Minibinder edits against pyridoxine/pyridoxamine 5'-phosphate oxidase

The target is pyridoxine/pyridoxamine 5'-phosphate oxidase, the enzyme that makes pyridoxal 5'-phosphate, the active form of vitamin B6. The site spans several helices, neighbouring strands and their connecting loops.

Target sequence: MDVADLRREYTRGGLHRADLPAEPLALFEKWLAQACEAKLTDPTAMVVGTVDADGQPWQRTVLLKHYDAEGMVFYTNMGSRKAHQLEGNPRISLLFPWHTLDRQVHVTGRVEKMSTFEVMKYFHSRPKDSQIAAWVSQQSTRISARGVLEAKFLELKQKFANGEVPLPSFWGGFRVRIDTVEFWQGGEHRLHDRFYYTREGEGWHIERLAP

Starting minibinder, 68 residues: RRLTDYEIRFARRFARTIARNEGYTDEEFEELEESAKNLIRMGVSFEFFIDVLDFMGLYEDFLYDDER

Predicted structure:
């Protein structure tokens, strides 16, 4: 079944209050799996909104790396504009633009900077090649750079062959503590389903929003 | 092994994104492209290349890269 067939199926079926899970990440997990099944390009890609010291909003596309009951996680160069903005204002928005399925997920929350221990645990849980990717990507790569990517990859693989790959000092992570999640599903005849989860204590309040 | 058309285009797009951002010469671009192809031939997954771009802050440039 191709993506157009899946889009028609989801649009016809809609999103109904009776079928919504109590926790929003359960629905998010289902929709992410369906985006992957439909072979959407980069289904974990999300637009991340941040606010600078002057109150100016900024946006860019970032990849979601992990999520669980504690929130949504991404990693970045801690010297980046987004990292500096989040250290000054932890408010964040995330948008998953699954438009080829007539879907959108919007998340708001606040970030916490991940501890060095948490970042190291995640980093070392990745395949060694992915750990090496962080070093290949380090900011000074072009200055050392007359090197060929293959040669640098093999050099680093050899260098770290007998031990753990060290975590680059510029590398860090943010965990988004989720406050709200909105699920948007396009429907037949321009009748869209919008459901909004708001955190209430240990649980969630769910309400249907107007189209 | 022989690369698919997709793998060839992926490697070129990866190399072009980095070369443009880092100011590589044509020769450096061609070397990067060939290196990416060699890593793909060796079985290195596309996830590695996407991780490199993401950590460099170039994923958005790659996502919207025009082959022209």
């Amino acid at each position: 079944m191709d993506v157009a067939d899946l889009r028609r199926e989801y649009t016809r079926g809609g999103l109904h209050r009776a079928d919504l899970p109590a926790e929003p990440l359960a629905l998010f997990e289902k929709w992410l799996a369906q985006a992957c099944e439909a072979k959407l390009t980069d289904p974990t890609a999300m637009v991340v909104g941040t606010v600078d010291a002057d109150g100016q909003p900024w946006q860019r596309t970032v990849l979601l790396k992990h999520y669980d009951a504690e929130g949504m996680v991404f990693y970045t160069n801690m010297g980046s504009r987004k990292a500096h903005q989040l250290e000054g204002n932890p408010r964040i928005s995330l948008l998953f633009p699954w438009h080829t399925l007539d879907r959108q997920v919007h998340v708001t929350g606040r970030v916490e900077k991940m501890s060095t221990f948490e970042v190291m645990k995640y980093f070392h849980s990745r395949p060694k090649d992915s750990q090496i990717a962080a070093w290949v990507s380090q900011q000074s790569t072009r200055i050392s750079a007359r090197g060929v990517l293959e040669a640098k990859f093999l050099e680093l693989k050899q260098k770290f062959a007998n031990g753990e790959v060290p975590l680059p000092s510029f590398w860090g992570g943010f965990r988004v503590r989720i406050d709200t999640v909105e699920f948007w599903q396009g429907g037949e005849h321009r009748l869209h389903d919008r459901f909004y989860y708001t955190r209430e204590g240990e649980g969630w309040h769910i309400e249907r929003l107007a189209p | 092994r022989r690369l698919t058309d997709y793998e060839i285009r992926f490697a070129r797009r990866f190399a072009r994104t980095i070369a443009r951002n880092e100011g590589y010469t044509d020769e450096e671009f061609e070397e990067l492209e060939e290196s990416a192809k060699n890593l793909i031939r060796m079985g290195v997954s596309f996830e590695f290349f996407i991780d490199v771009l993401d950590f460099m802050g170039l994923y958005e440039d790659f996502l919207y890269d025009d082959e022209r």

All structures and binding outcomes here are computed predictions, and none comes from an assay. Each mutant is made from the best design so far, the parent, and compared with it. The first parent is the starting design, which cannot be placed on the target with confidence.

1. Note on serine 35 to tryptophan: predicted binding goes down. The edit puts a bulky aromatic ring in place of a small polar side chain in the binder's second helix. Neither design docks reliably, so contacts cannot explain the drop. The starting design remains the parent.

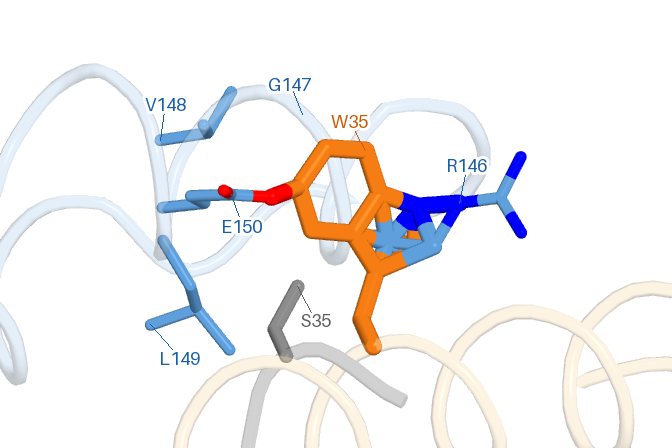
Serine 35 to tryptophan, with the old side chain gray, the new one orange, and target residues Arg146 to Glu150 blue. Each close-up shows one of several predicted models, with close polar atoms joined by dashes; some don't hold up in repeat predictions, and the text doesn't count them.

2. The mutant with glycine 57 to aspartate and leucine 63 to tyrosine looks, in prediction, like a better binder than the parent. A defined binding mode now emerges. Asp57, in the loop before the binder's fourth helix, forms a salt bridge with target Lys82, while Tyr63, within that helix, rests against target Asp42, Ala45 and Thr61. A charge pair and a broad ring could each help fix the binder in place, and their shares cannot be separated. Both edits are carried forward.

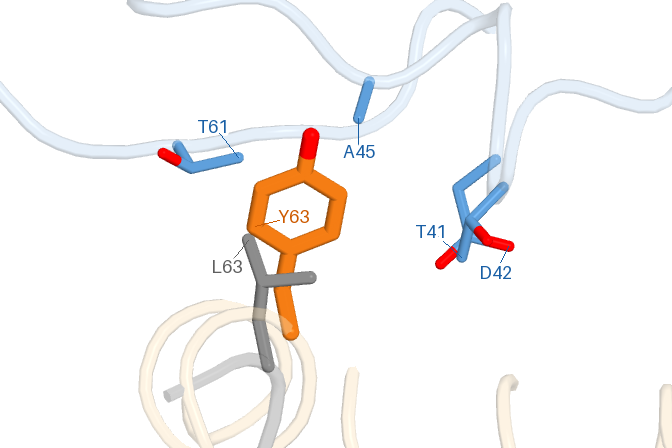
Leucine 63 to tyrosine, beside target Thr41, Asp42, Ala45 and Thr61.

3. As a variant of the parent, phenylalanine 55 to alanine is predicted to be a weaker binder. From the binder's third helix, Phe55 lies against target Ala133, Ala134 and Trp171. Alanine only grazes Ala134, Ser137 and Trp171, probably leaving this largely nonpolar patch underfilled. A new contact between binder Glu31 and target Ala145 does not compensate, and Phe55 stays.

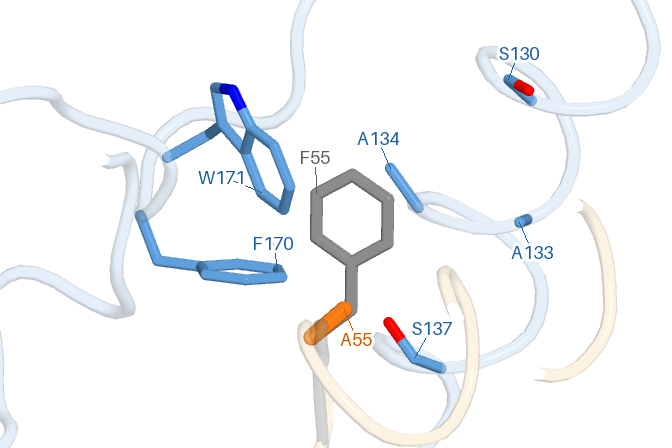
Phenylalanine 55 to alanine, among target Ala133, Ala134, Ser137, Phe170 and Trp171.

4. Relative to the parent, glutamate 31 to aspartate is expected to bind about the same. In the binder's second helix, Glu31 leans on target Arg146 and hydrogen bonds to its backbone. The shorter aspartate still touches Arg146 but trades the hydrogen bond for a salt bridge, so either acid seems to suit this neighbour. Elsewhere, binder Glu28 meets target Ser144, and binder Phe48 leaves target Leu149. The edit is not kept.

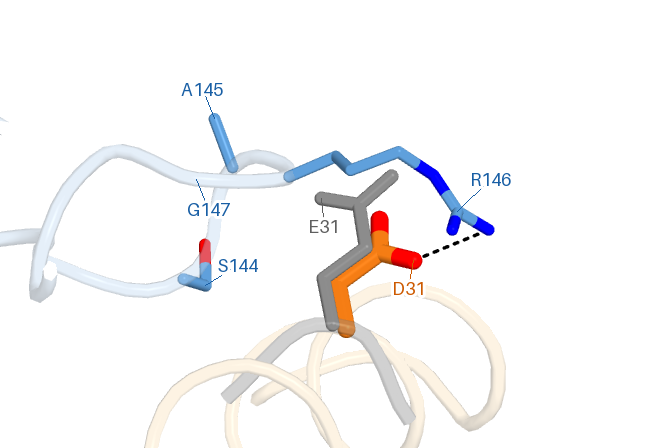
Glutamate 31 to aspartate, beside target Ser144, Ala145, Arg146 and Gly147.

5. Basically, leucine 32 to methionine with phenylalanine 48 to valine pushes predicted binding downward. In the parent, Leu32 of the second helix touches target Ser144 and Leu149, and Phe48 of the third helix covers target Ala133, Val136, Leu149 and Phe153. The mutant has no dependable placement. Valine may be too short to span that hydrophobic surface, though the methionine could also contribute. Both edits are dropped.

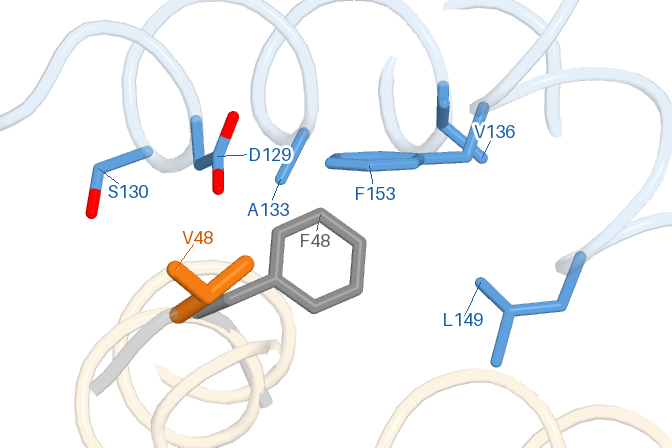
Phenylalanine 48 to valine, among target Ala133, Val136, Leu149 and Phe153.

6. For the mutant with glutamate 33 to phenylalanine and tyrosine 63 to leucine, the modelled interface binds worse. Position 33, in the binder's second helix, makes no lasting target contact with either side chain. Leu63 keeps target Thr61 but loses Asp42 and Ala45, and the hydrogen bonds from binder Glu60 and Tyr64 to Thr61 also disappear. The contacts point to the missing ring, although an indirect effect of Phe33 remains possible. The parent is unchanged.

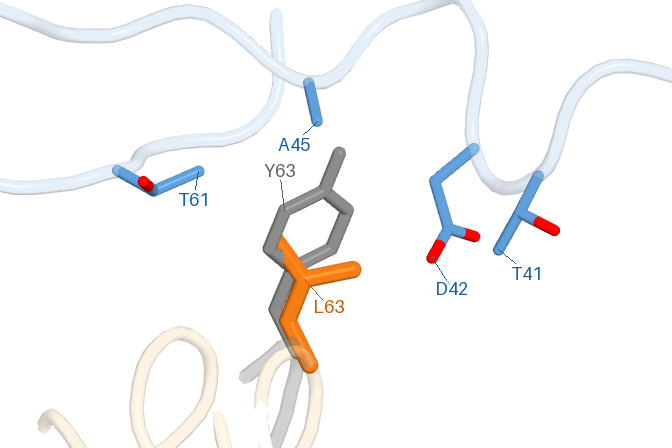
Tyrosine 63 to leucine, beside target Asp42, Ala45 and Thr61.

7. Note on glutamate 60 to serine: computed binding goes up. In the binder's fourth helix, Glu60 touches target Arg60 and Thr61 and hydrogen bonds to the Thr61 backbone. Serine gives up Arg60 but retains the interactions with Thr61. Binder Tyr64 now also settles against Thr61, and binder Phe55 reaches target Phe170. The smaller side chain may let the helix sit more snugly on the target strand. This mutant becomes the parent.

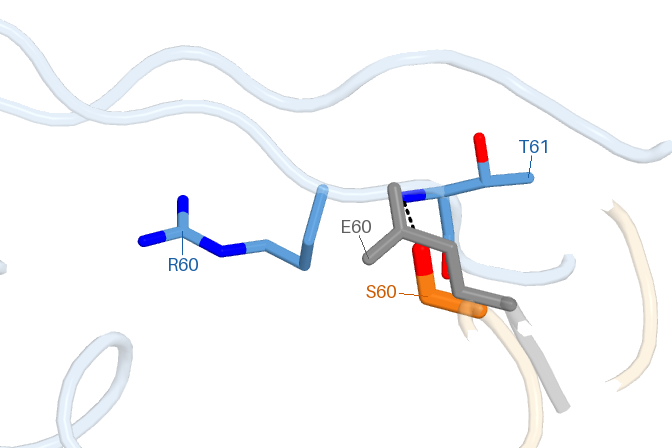
Binder glutamate 60 to serine, beside target Arg60 and Thr61.

8. The mutant with aspartate 57 to glycine and tyrosine 63 to leucine looks like a far worse binder than the parent in prediction. Both positions return to their starting residues, removing the salt bridge to target Lys82 and the ring's contacts with target Asp42 and Ala45. Binder Asp51 parts from target Ser130, binder Phe55 from target Phe170, and binder Tyr64 loses its hydrogen bond to target Thr61. New contacts from binder Val52, Asp54 and Tyr59 do not offset this. The result supports Asp57 and Tyr63 as a pair, and both stay.

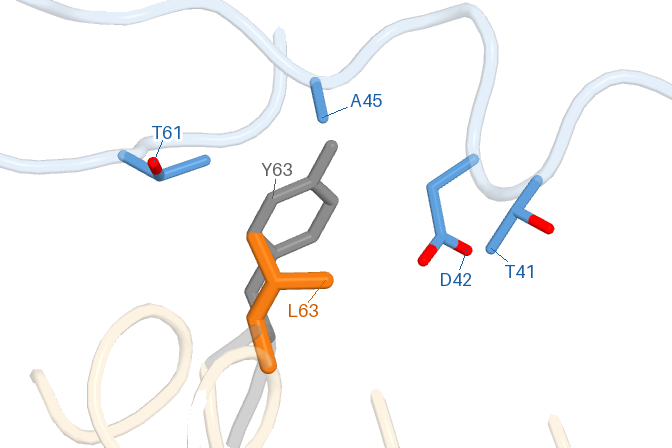
Tyrosine 63 to leucine, with target Thr41, Asp42, Ala45 and Thr61.

9. As a variant of the parent, valine 44 to isoleucine is predicted to be about equally effective. Either side chain reaches target Phe153 from the loop before the binder's third helix. The extra carbon finds no new partner, which suggests that valine already supplies enough hydrophobic surface. Val44 is retained.

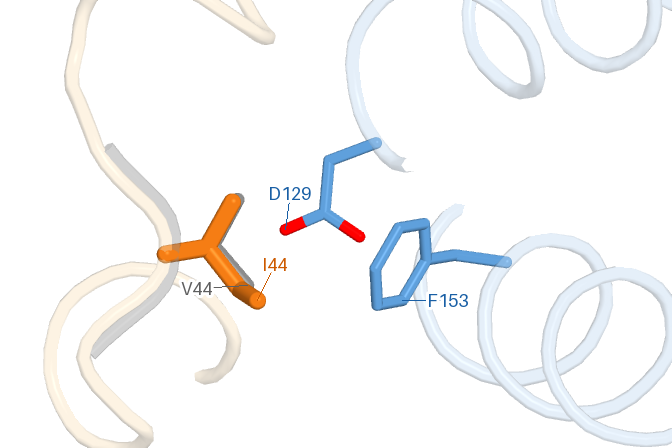
Valine 44 to isoleucine, near target Asp129 and Phe153.

10. Relative to the parent, methionine 56 to phenylalanine is expected to bind far worse. Met56 ends the binder's third helix and touches target Ser137. The ring adds target Ser140 and Ile143, while binder Tyr24, Glu28 and Glu31 gain contacts around target Ser144 and Ala145. However, the salt bridge from binder Asp54 to target Lys65 breaks, and binder Ser35 and Asp51 lose target Leu149 and Ser130, respectively. The rigid ring may shift the binder where flexible methionine adapts. Met56 stays.

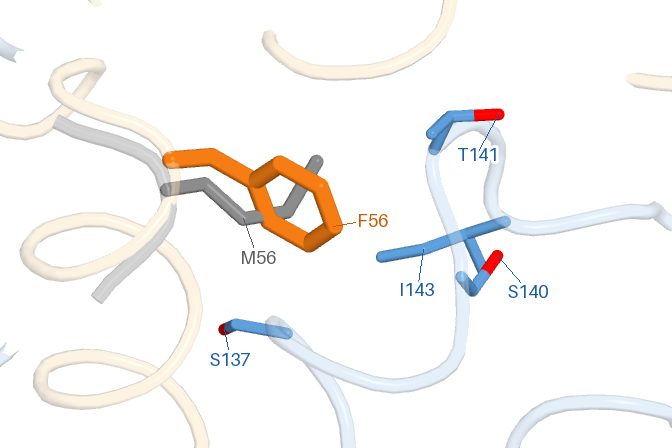
Methionine 56 to phenylalanine, beside target Ser137, Ser140, Thr141 and Ile143.

11. Tyrosine 24 to tryptophan with serine 60 to glutamate pushes predicted binding sharply downward. Tyr24, in the loop after the binder's first helix, touches target Arg142 and Ser144 and hydrogen bonds to the Ile143 backbone. Tryptophan lacks the hydroxyl and lies against Ser144 and Ala145 without that bond. Glu60 regains target Arg60, but binder Glu31 loses its hydrogen bond to target Arg146, and binder Asp51 and Tyr64 lose packing. Mutant 7 already favors serine at 60, so the tryptophan's share of the loss is uncertain. Neither edit is kept.

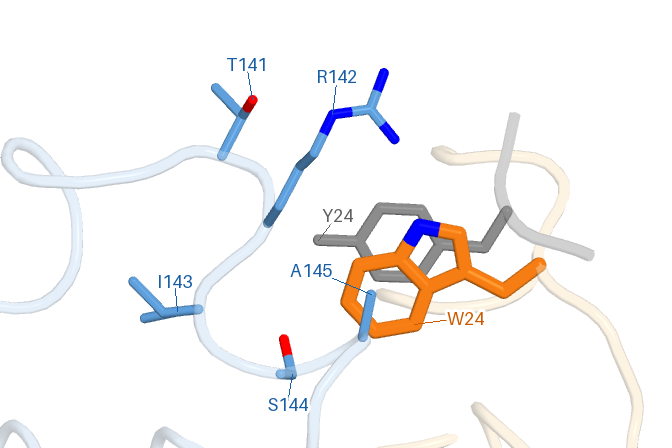
Tyrosine 24 to tryptophan, along target Thr141 to Ala145.

12. For the mutant with phenylalanine 48 to valine and serine 60 to tyrosine, the computed interface binds far worse. In the parent, Phe48 covers target Asp129, Ala133, Val136 and Phe153, and Ser60 holds the backbone of target Thr61. The mutant no longer docks convincingly. Mutant 5 shares both Val48 and this loss of placement, which casts suspicion on the valine, but a bulky tyrosine could also crowd the strand. The parent stands.

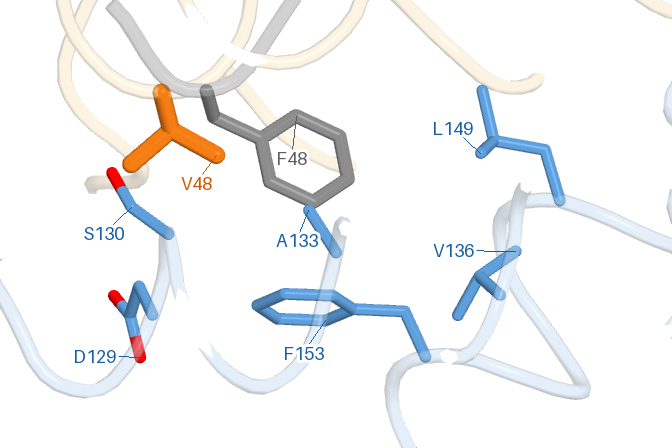
Phenylalanine 48 to valine, with target Asp129, Ala133, Val136 and Phe153.

13. Note on valine 52 to histidine: predicted binding falls. Val52, in the binder's third helix, sits against target Ala133, whereas histidine meets Val136 and Ser137. Its neighbours shift too: binder Phe55 exchanges target Ala133 for Ser137, binder Met56 loses Ser137, and binder Asp51 loses target Ser130. A larger, more polar ring probably disturbs the close fit of this helix. The edit is dropped.

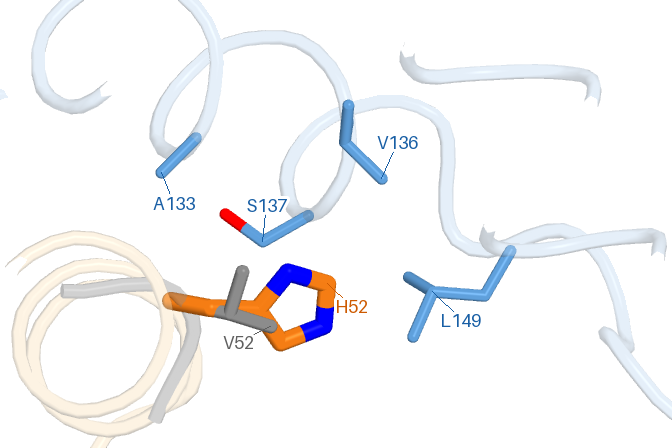
Valine 52 to histidine, among target Ala133, Val136, Ser137 and Leu149.

14. The glycine 23 to tyrosine mutant looks, as modelled, like a far worse binder than the parent. This binder loop position goes from brushing target Arg142 to making a backbone hydrogen bond with it, and binder Phe55 gains target Ser137. Meanwhile, binder Asp51 and Tyr64 lose their packing against target Ser130 and Thr61, respectively. These changes do not readily explain so large a drop; glycine may allow a turn that tyrosine strains. Gly23 stays.

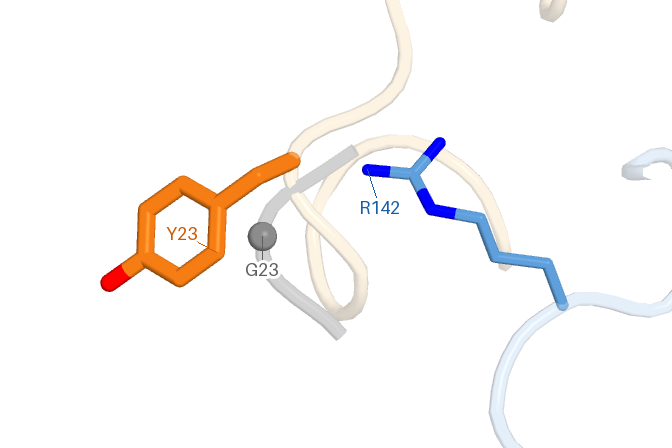
Glycine 23 to tyrosine, beside target Arg142.

15. As a variant of the parent, asparagine 38 to glutamine is computed to bind about as well. From the binder's second helix, Asn38 touches and hydrogen bonds to target Glu150, while the longer amide finds no consistent partner. That bond appears to be worth little, perhaps because water can replace it. The parent keeps Asn38.

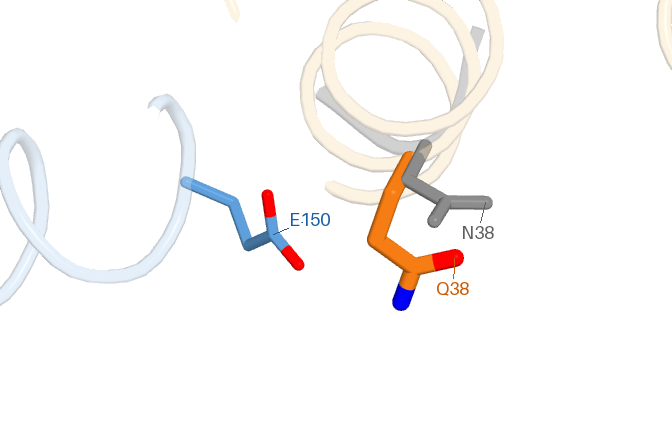
Asparagine 38 to glutamine, near target Glu150.

16. Relative to the parent, aspartate 54 to glutamate is expected to bind better. Both acids form a salt bridge from the binder's third helix to target Lys65, and binder Tyr63 loses its contact with target Asp42, so the contacts alone do not explain the gain. The longer side chain may reach the lysine with less strain. The edit is carried forward.

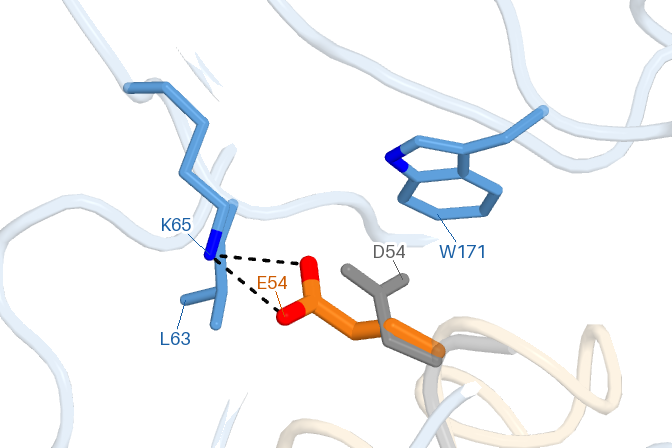
Aspartate 54 to glutamate, beside target Leu63, Lys65 and Trp171.

Mutant 16 is the best design overall, with a confident modelled interface and far better predicted binding than the start. It carries aspartate 54 to glutamate, glycine 57 to aspartate, glutamate 60 to serine and leucine 63 to tyrosine.

Final sequence: RRLTDYEIRFARRFARTIARNEGYTDEEFEELEESAKNLIRMGVSFEFFIDVLEFMDLYSDFYYDDER

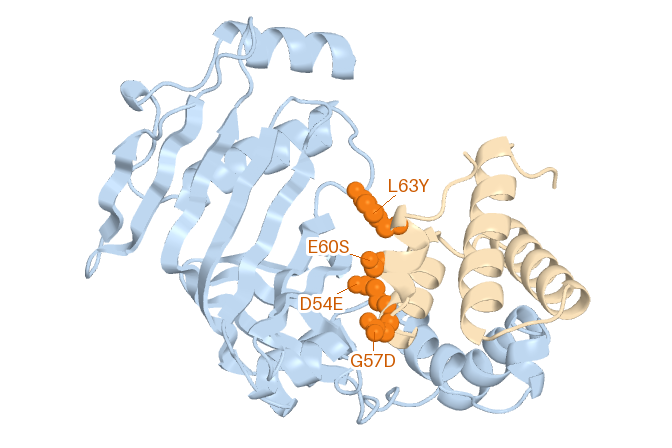
The final complex, with the target pale blue, the binder pale orange and the side chains that differ from the start as orange spheres.

Against this target, the predictions favor an aromatic core on the binder's third helix. Phe55 fills the patch around target Ala133, Ala134 and Trp171, and Phe48, tested only in paired edits, covers target Val136, Leu149 and Phe153. Beside them, compact Val52 and flexible Met56 are preferred to the rings tried.

Around that core, the predictions favor acids facing the target's basic residues: binder Glu54 for Lys65 and binder Asp57 for Lys82. Binder Glu47 and Asp51 also pair with target Arg126, though neither is edited. Along the strand bearing target Thr61, the preference is for a small hydrogen-bonding serine at binder position 60 and probably tyrosine at 63. Conservative swaps at binder positions 31, 38 and 44 make little predicted difference.

The changes to avoid are shrinking the core phenylalanines, putting a large ring in place of binder Gly23, and adding bulk that gains local contacts at the expense of established ones. Loss of packing between binder Asp51 and target Ser130 repeatedly accompanies weaker predicted binding, and may signal that the third helix has slipped from its preferred seat.